Reading the interface of a minibinder for ribosomal protein bS20

Target, small ribosomal subunit protein bS20 from an Acidobacteriota bacterium: MANIRSAEKQRRQAAKAQVRNRTGKSRLKSALKKARTAIAGGDTDINILRSGYSEIDKAARRGLIKNNTADRYKSRLAAAAKRVAK

Starting binder, 93 residues: GEVDLYEVGDEIADHFSNEFMDKLPKKFQKKFNALLNKLEDEGLAMMREAVEEKGEKKSYDEWFDIQYKFFFDRIDKFLKAVEAAEAAEAAHN

The predicted pose of the binder on its target:
Amino acid sequence: MANIRSAEKQRRQAAKAQVRNRTGKSRLKSALKKARTAIAGGDTDINILRSGYSEIDKAARRGLIKNNTADRYKSRLAAAAKRVAK
Amino acid sequence: GEVDLYEVGDEIADHFSNEFMDKLPKKFQKKFNALLNKLEDEGLAMMREAVEEKGEKKSYDEWFDIQYKFFFDRIDKFLKAVEAAEAAEAAHN
Repeated sequence: MANIRSAEKQRRQAAKAQVRNRTGKSRLKSALKKARTAIAGGDTDINILRSGYSEIDKAARRGLIKNNTADRYKSRLAAAAKRVAK
Repeated sequence: GEVDLYEVGDEIADHFSNEFMDKLPKKFQKKFNALLNKLEDEGLAMMREAVEEKGEKKSYDEWFDIQYKFFFDRIDKFLKAVEAAEAAEAAHN
């Protein structure tokens, strides 16, 4: 396993540059923001979750995110919706 | 517009997952994913408290630097624990 402590600043700067220069993720980012905003506003309609899941799955099929990332994004949307709906 | 606090955590967690998930022994991958989720929840709560209760106004880059260090320190500990467990297993005849 690589020792990541000695390169923390370099890794951090590279990660920021990748975020700024990424292409093809704007649709996913917009869909996540839309779903999260609606949930934060108290809207837990199943169609909001379904729309978010569809965009996450599309991004994963296109190779923009890995399957583990897709699973995490969906799980986090569901958890947020459950917390608001209680 | 305003900084999307969820995006800060999403991008950082994705970065660490992309770099390390496939390099971990399979038996640690589920634990690593759980750690990433925990750090996203804790990081989001920290940022929300700062913004909503203390009125802090930070740029995306400022939040990214803070959150990245928060993740980095805890993920570094996890990776070292995995390495120590693997070394102990290899040394056990």

The site is mostly helical and rich in arginine and lysine. Binder helix 1 lies along target residues including K29, R36 and Y73, helix 2 meets target R72 and R76, and helix 3 covers the target's N-terminal stretch from I4 to K16. All structures and outcomes here are model predictions, untested by experiment. Each variant is compared with the working design, the best so far.

1. Problem: D4W with E19S: keep or toss, binding-wise? Solution: Toss; predicted binding worsens. Binder D4, in a loop, only grazes target K33, while E19 in helix 1 forms a salt bridge with target R11. Removing two acids may weaken attraction to this basic surface, but the variant cannot be placed reliably, so its contacts are unknown.

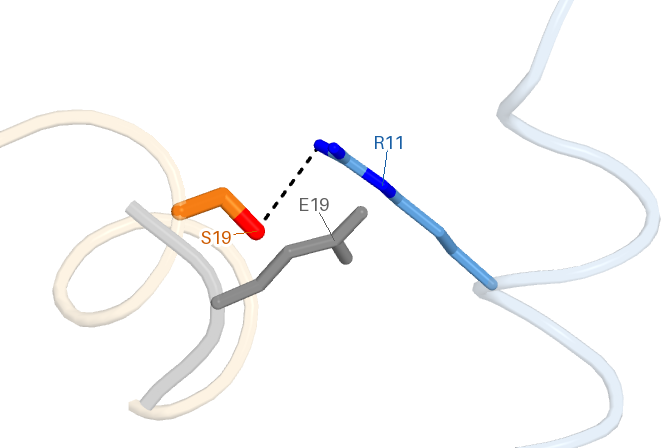
Binder E19S beside target R11, with the old side chain gray, the new one orange and target residues blue. The close-ups each come from a single predicted structure, whose polar contacts are dashed; the discussion ignores those that don't recur across predictions.

2. Problem: Is D22R with N33K a gain or a loss for binding, in your view? Solution: A predicted loss. Binder D22 in helix 1 pairs with target K66, and N33 in helix 2 brushes target N68 and R72. Both replacements put positive charge near positive charge. Repulsion is plausible, though no dependable structure emerges to show it.

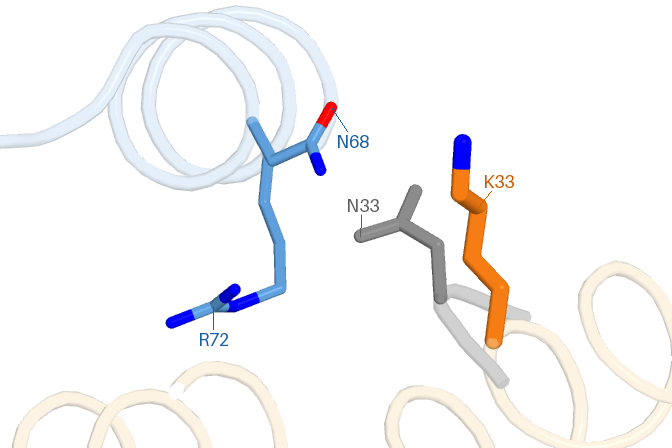
Binder N33K with target N68 and R72.

3. Problem: Tighter or looser binding after S17E? Solution: Looser, the model predicts. Binder S17 in helix 1 makes glancing contact with target T69 and R72. Glutamate looks suited to an arginine neighbor, yet the complex becomes uncertain, leaving the result unexplained.

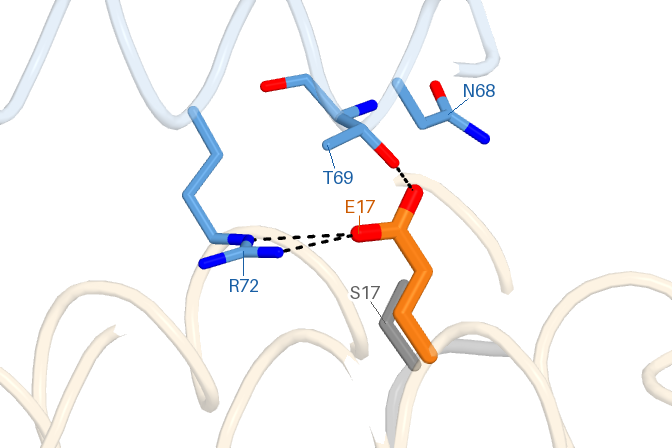
Binder S17E with target N68, T69 and R72.

4. Problem: How would you describe the impact of E19F with N37Q on binding? Solution: Negligible, by prediction. Binder F19 rests against target R11 in place of the salt bridge. In helix 2, Q37 still lies against target R72 and trades a backbone hydrogen bond with R76 for packing there and a hydrogen bond to S75. These exchanges may cancel, and the starting binder remains the working design.

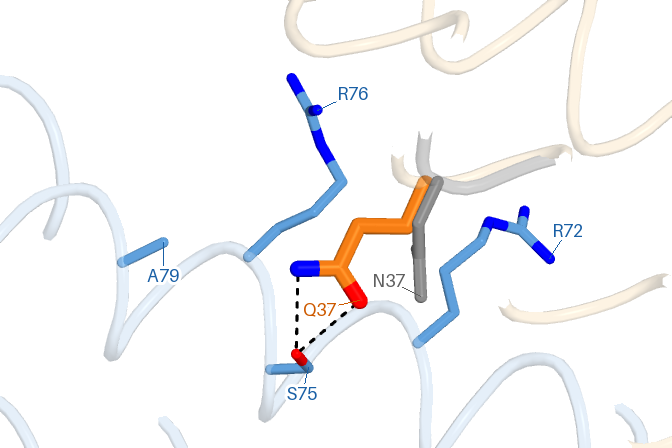
Binder N37Q with target R72, S75, R76 and A79.

5. Problem: N33Q, E40Q and D76E: keep or toss? Solution: Keep; predicted binding improves greatly. The longer binder Q33 lies against target R72 and hydrogen-bonds to it and to the N68 backbone. Q40, also in helix 2, gives up salt bridges with target R72 and R76 but hydrogen-bonds to the first and stays against the second. E76 in helix 3 preserves contact with target I4 and R5. Neutral amides may fit well around R72, though no replacement can be credited alone. All three enter the working design.

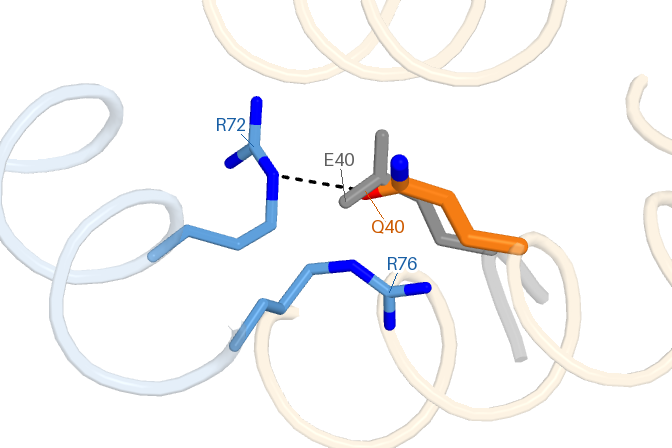
Binder E40Q with target R72 and R76.

6. Problem: Would you call E11D with S17E a gain or a loss? Solution: A computed gain, and both are carried forward. Binder D11 in helix 1 retains contact with target V19 and K29 and adds a salt bridge to R22. E17 now lies against target N68 and T69, hydrogen-bonds to T69 and pairs with R72, while binder Q33 loses its hold on N68 and R72. Since S17E alone fares worse in variant 3, its effect seems to depend on the surrounding sequence.

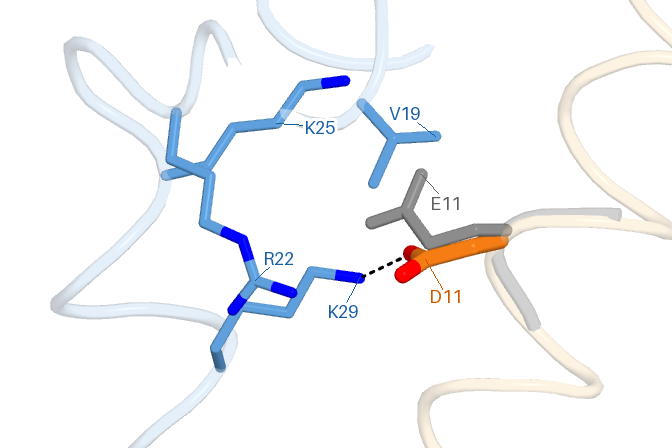
Binder E11D with target V19, R22, K25 and K29.

7. Problem: Tighter or looser after A13Y with L36F? Solution: Neither, really, in the model, so neither is adopted. Binder Y13 in helix 1 leans on target R72, which alanine hardly reaches, while position 36 in helix 2 has no lasting contact either way. Binder E17 loses its hydrogen bond to target T69 and its packing on N68, perhaps offsetting the gain.

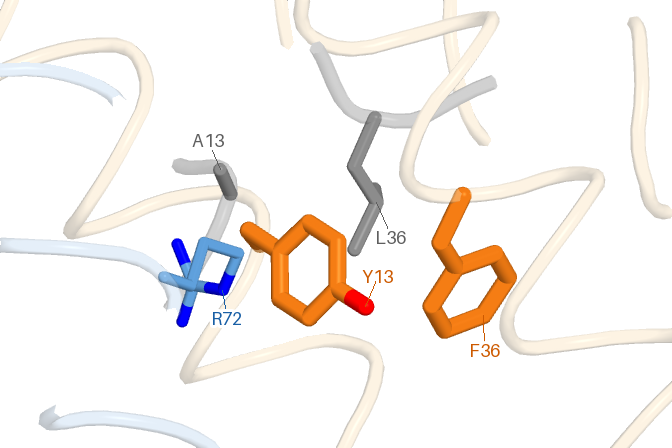
Binder A13Y and L36F with target R72.

8. Problem: What is the impact of Q40E, F72A and E76D? Solution: Strongly negative, by prediction, with no reliable placement of the binder. Two replacements restore starting residues. The third removes the helix 3 ring that covers target I4, R5 and E8. Alanine probably leaves that patch underfilled, but the three effects cannot be separated.

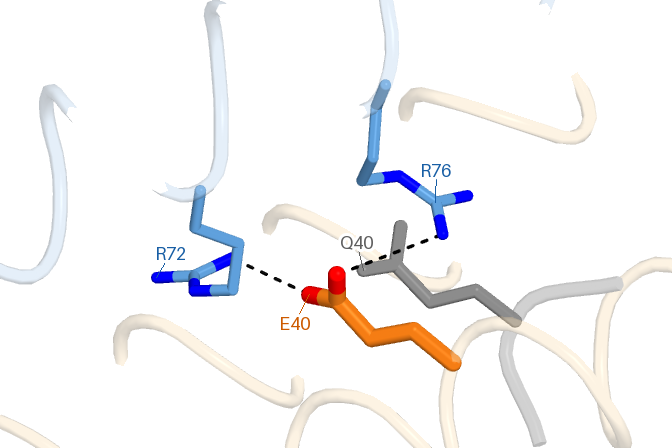
Binder Q40E with target R72 and R76.

9. Problem: Y6Q, H15L and E17A: keep or toss? Solution: Either; predicted binding is about unchanged, and the working design stands. In helix 1, binder Q6 still meets target R36, and L15 extends from target A15 to V19. A17 surrenders the glutamate's bonds to target T69 and R72, but binder Q33 regains N68 and R72. Positions 17 and 33 may be alternative ways to hold one patch.

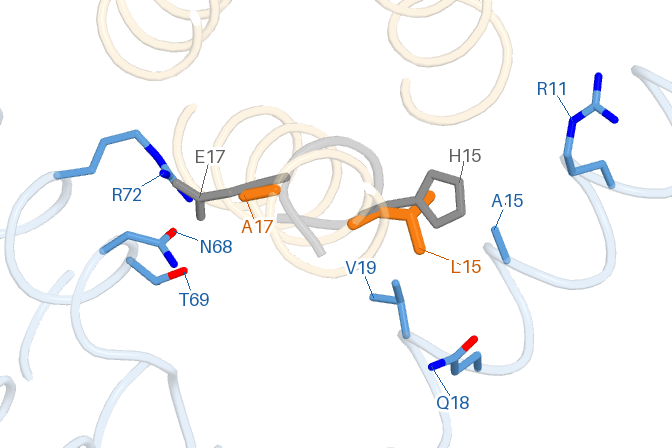
Binder E17A and H15L with target R11, A15, Q18, V19, N68, T69 and R72.

10. Problem: Do E17S, Q40E and F72A amount to a gain or a loss? Solution: A large predicted loss. Binder S17 only skims target N68, T69 and R72, while E40 recovers its salt bridges with R72 and R76. Binder A72 scarcely reaches target I4, and E76 loses its salt bridge with target R5. This variant and variant 8 share Q40E and F72A, casting suspicion on that pair, with the lost packing an appealing explanation.

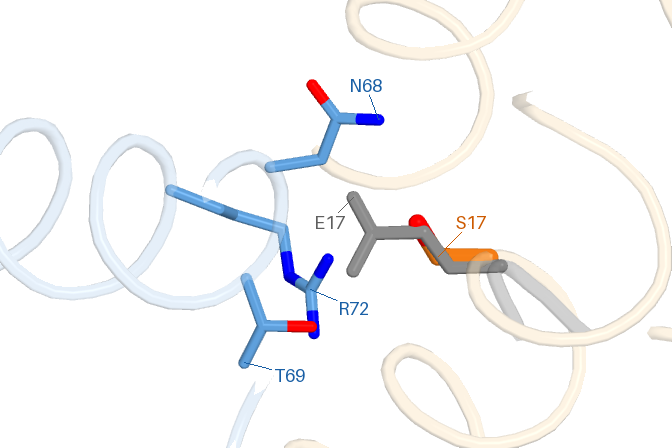
Binder E17S with target N68, T69 and R72.

11. Problem: Tighter or looser after Y6D? Solution: Tighter, as modelled, and D6 joins the working design. Both side chains lie against target R36, so the contacts do not explain the gain. An acid may simply suit these positively charged surroundings better than a ring.

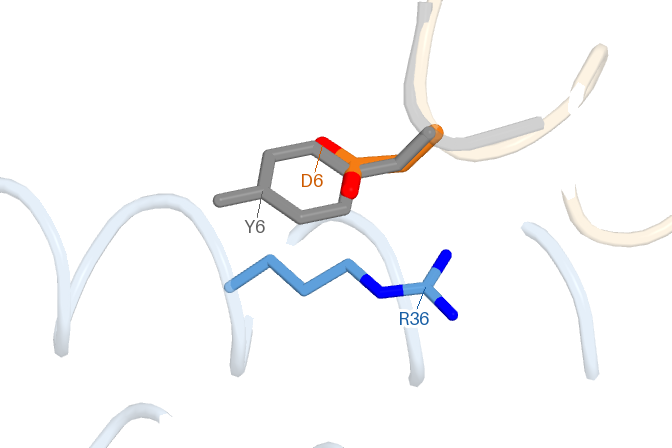
Binder Y6D with target R36.

12. Problem: How would you describe the impact of D14M with D61E? Solution: Negative, the model suggests. Binder D14 in helix 1 pairs with target R72 and hydrogen-bonds to Y73, whereas methionine only rests against T69. E61 in helix 3 preserves the contacts with target K16 and R20, so losing the polar bonds at 14 is the likelier cause.

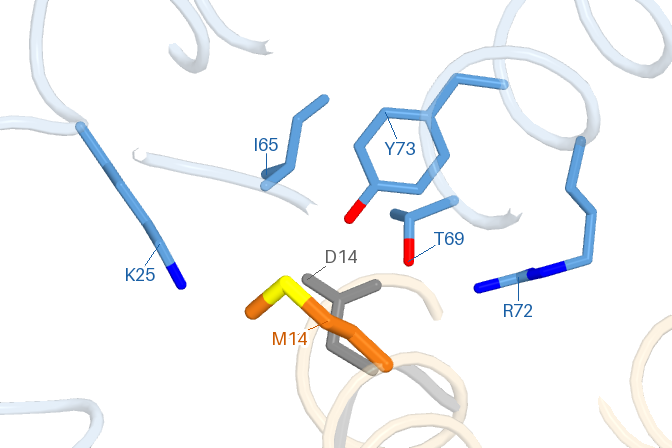
Binder D14M with target K25, I65, T69, R72 and Y73.

13. Problem: D6Y with E83M: keep or toss? Solution: Toss; computed binding worsens. Binder Y6 meets target R36 just as the aspartate does, and binder position 83 in helix 3 makes no persistent contact either way. The result agrees with variant 11, although removing the second acid may also contribute.

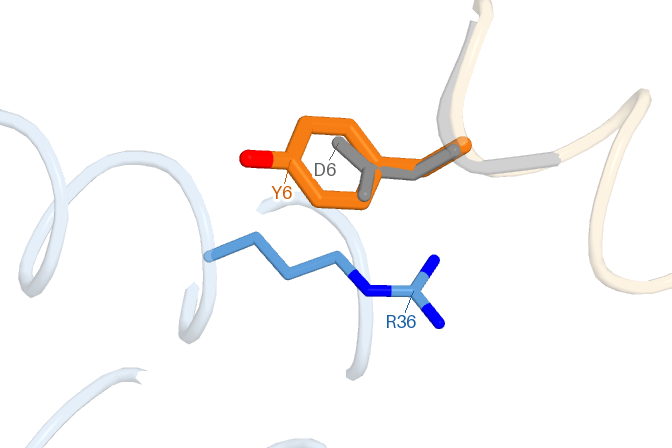
Binder D6Y with target R36.

14. Problem: Are H15P, F72I and K80Q together a gain or a loss? Solution: A predicted gain, and all three are adopted. Binder P15 keeps contact with target A15, and I72 covers target I4, R5 and E8, so an aromatic ring seems unnecessary there. Q80 in helix 3 touches target A2 and hydrogen-bonds to its backbone, where lysine has no stable contact. Binder D4, D6 and D10 also gain salt bridges with target R36, R83 and R72, respectively. The credit belongs to the combination.

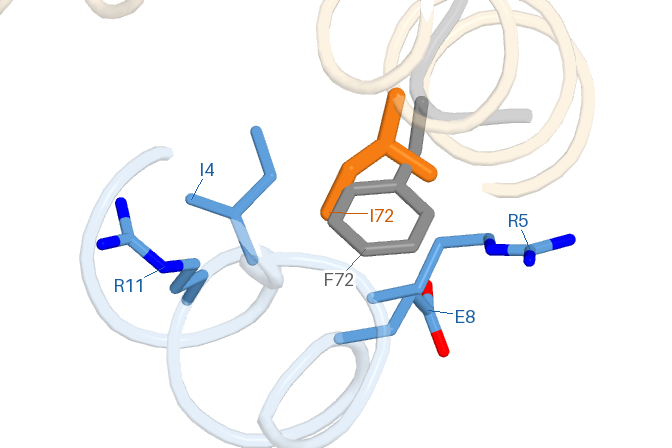
Binder F72I with target I4, R5, E8 and R11.

15. Problem: Tighter or looser after E2P with K69E? Solution: Much looser, by prediction. Binder position 2, in a loop, loses only a faint touch on target K33. Binder K69 in helix 3 lies against target E8 and near R12, so glutamate might seem to relieve repulsion from the arginine. Instead it makes no lasting contact, and binder F64 and D65 lose R12 too. Repulsion from target E8 may be responsible.

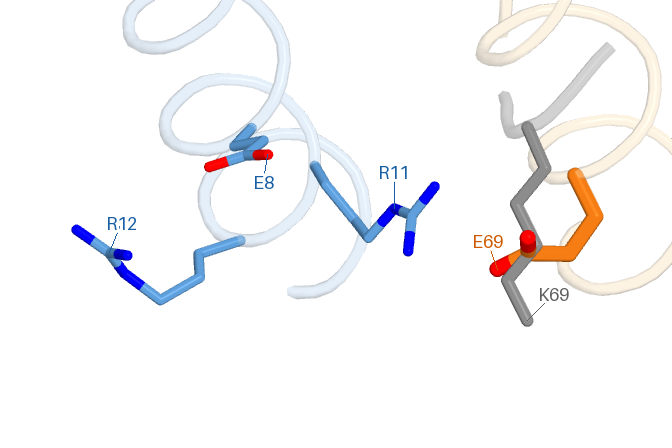
Binder K69E with target E8, R11 and R12.

16. Problem: What is the impact of E2P, M21Y and M46E? Solution: Negligible in the model, so none is retained. Binder Y21 in helix 1 settles against target N68, which methionine only brushes, while P2 and E46 in helix 2 stay clear. Binder D4 and D6 lose their salt bridges. That E2P is tolerated here points to K69E as the main cause in variant 15.

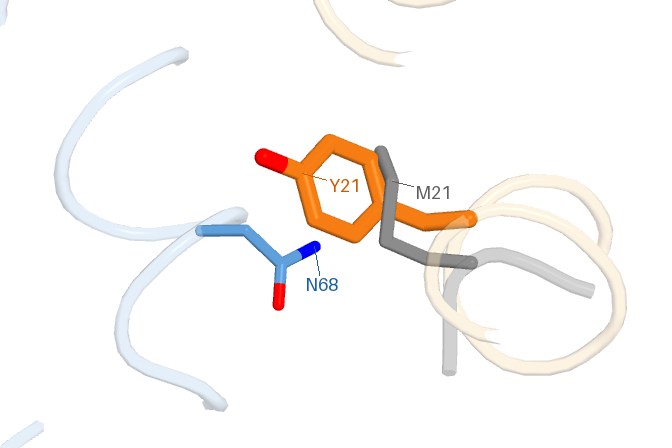
Binder M21Y with target N68.

The best design overall is variant 14, predicted to bind far better than the start. It carries Y6D, E11D, H15P, S17E, N33Q, E40Q, F72I, D76E and K80Q.

Final binder: GEVDLDEVGDDIADPFENEFMDKLPKKFQKKFQALLNKLQDEGLAMMREAVEEKGEKKSYDEWFDIQYKFFIDRIEKFLQAVEAAEAAEAAHN

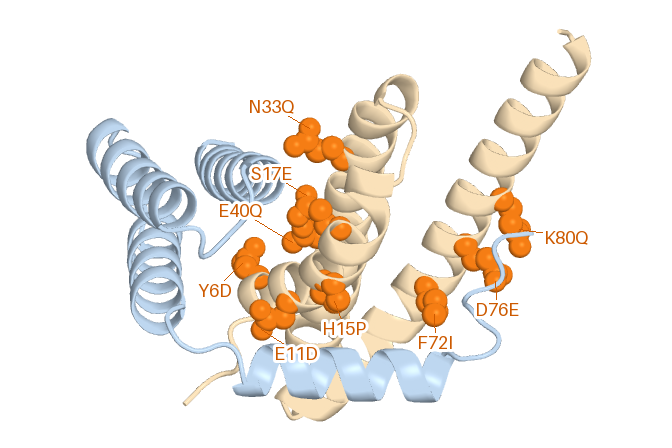
The whole final complex, with the target pale blue, the binder pale orange and side chains that differ from the start as orange spheres.

For this target, the predictions favor an acidic helix 1: binder D6 and D10 near target R36, E7 and D11 near K29, and D14 at R72 and Y73. Binder E17 can share that last arginine, though its value depends on context. In helix 2, they favor glutamines at 33 and 40, introduced together with E76.

Helix 3 supplies much of the packing, with binder F64 and Y68 against target R12 and its neighbors, and D65 pairing with R12 and K16. The predictions favor a substantial hydrophobic side chain at binder 72 over target I4, lysine at 69 beside target E8, glutamate at 76 against target R5, and glutamine at 80 reaching the target A2 backbone.

They disfavor combinations that strip acids from helix 1, add positive charge near target K66 and R72, or pair alanine at binder 72 with glutamate at 40. Negative charge is not welcome everywhere, as binder position 69 suggests, and extra aromatic contacts bring no clear predicted benefit in the combinations tried.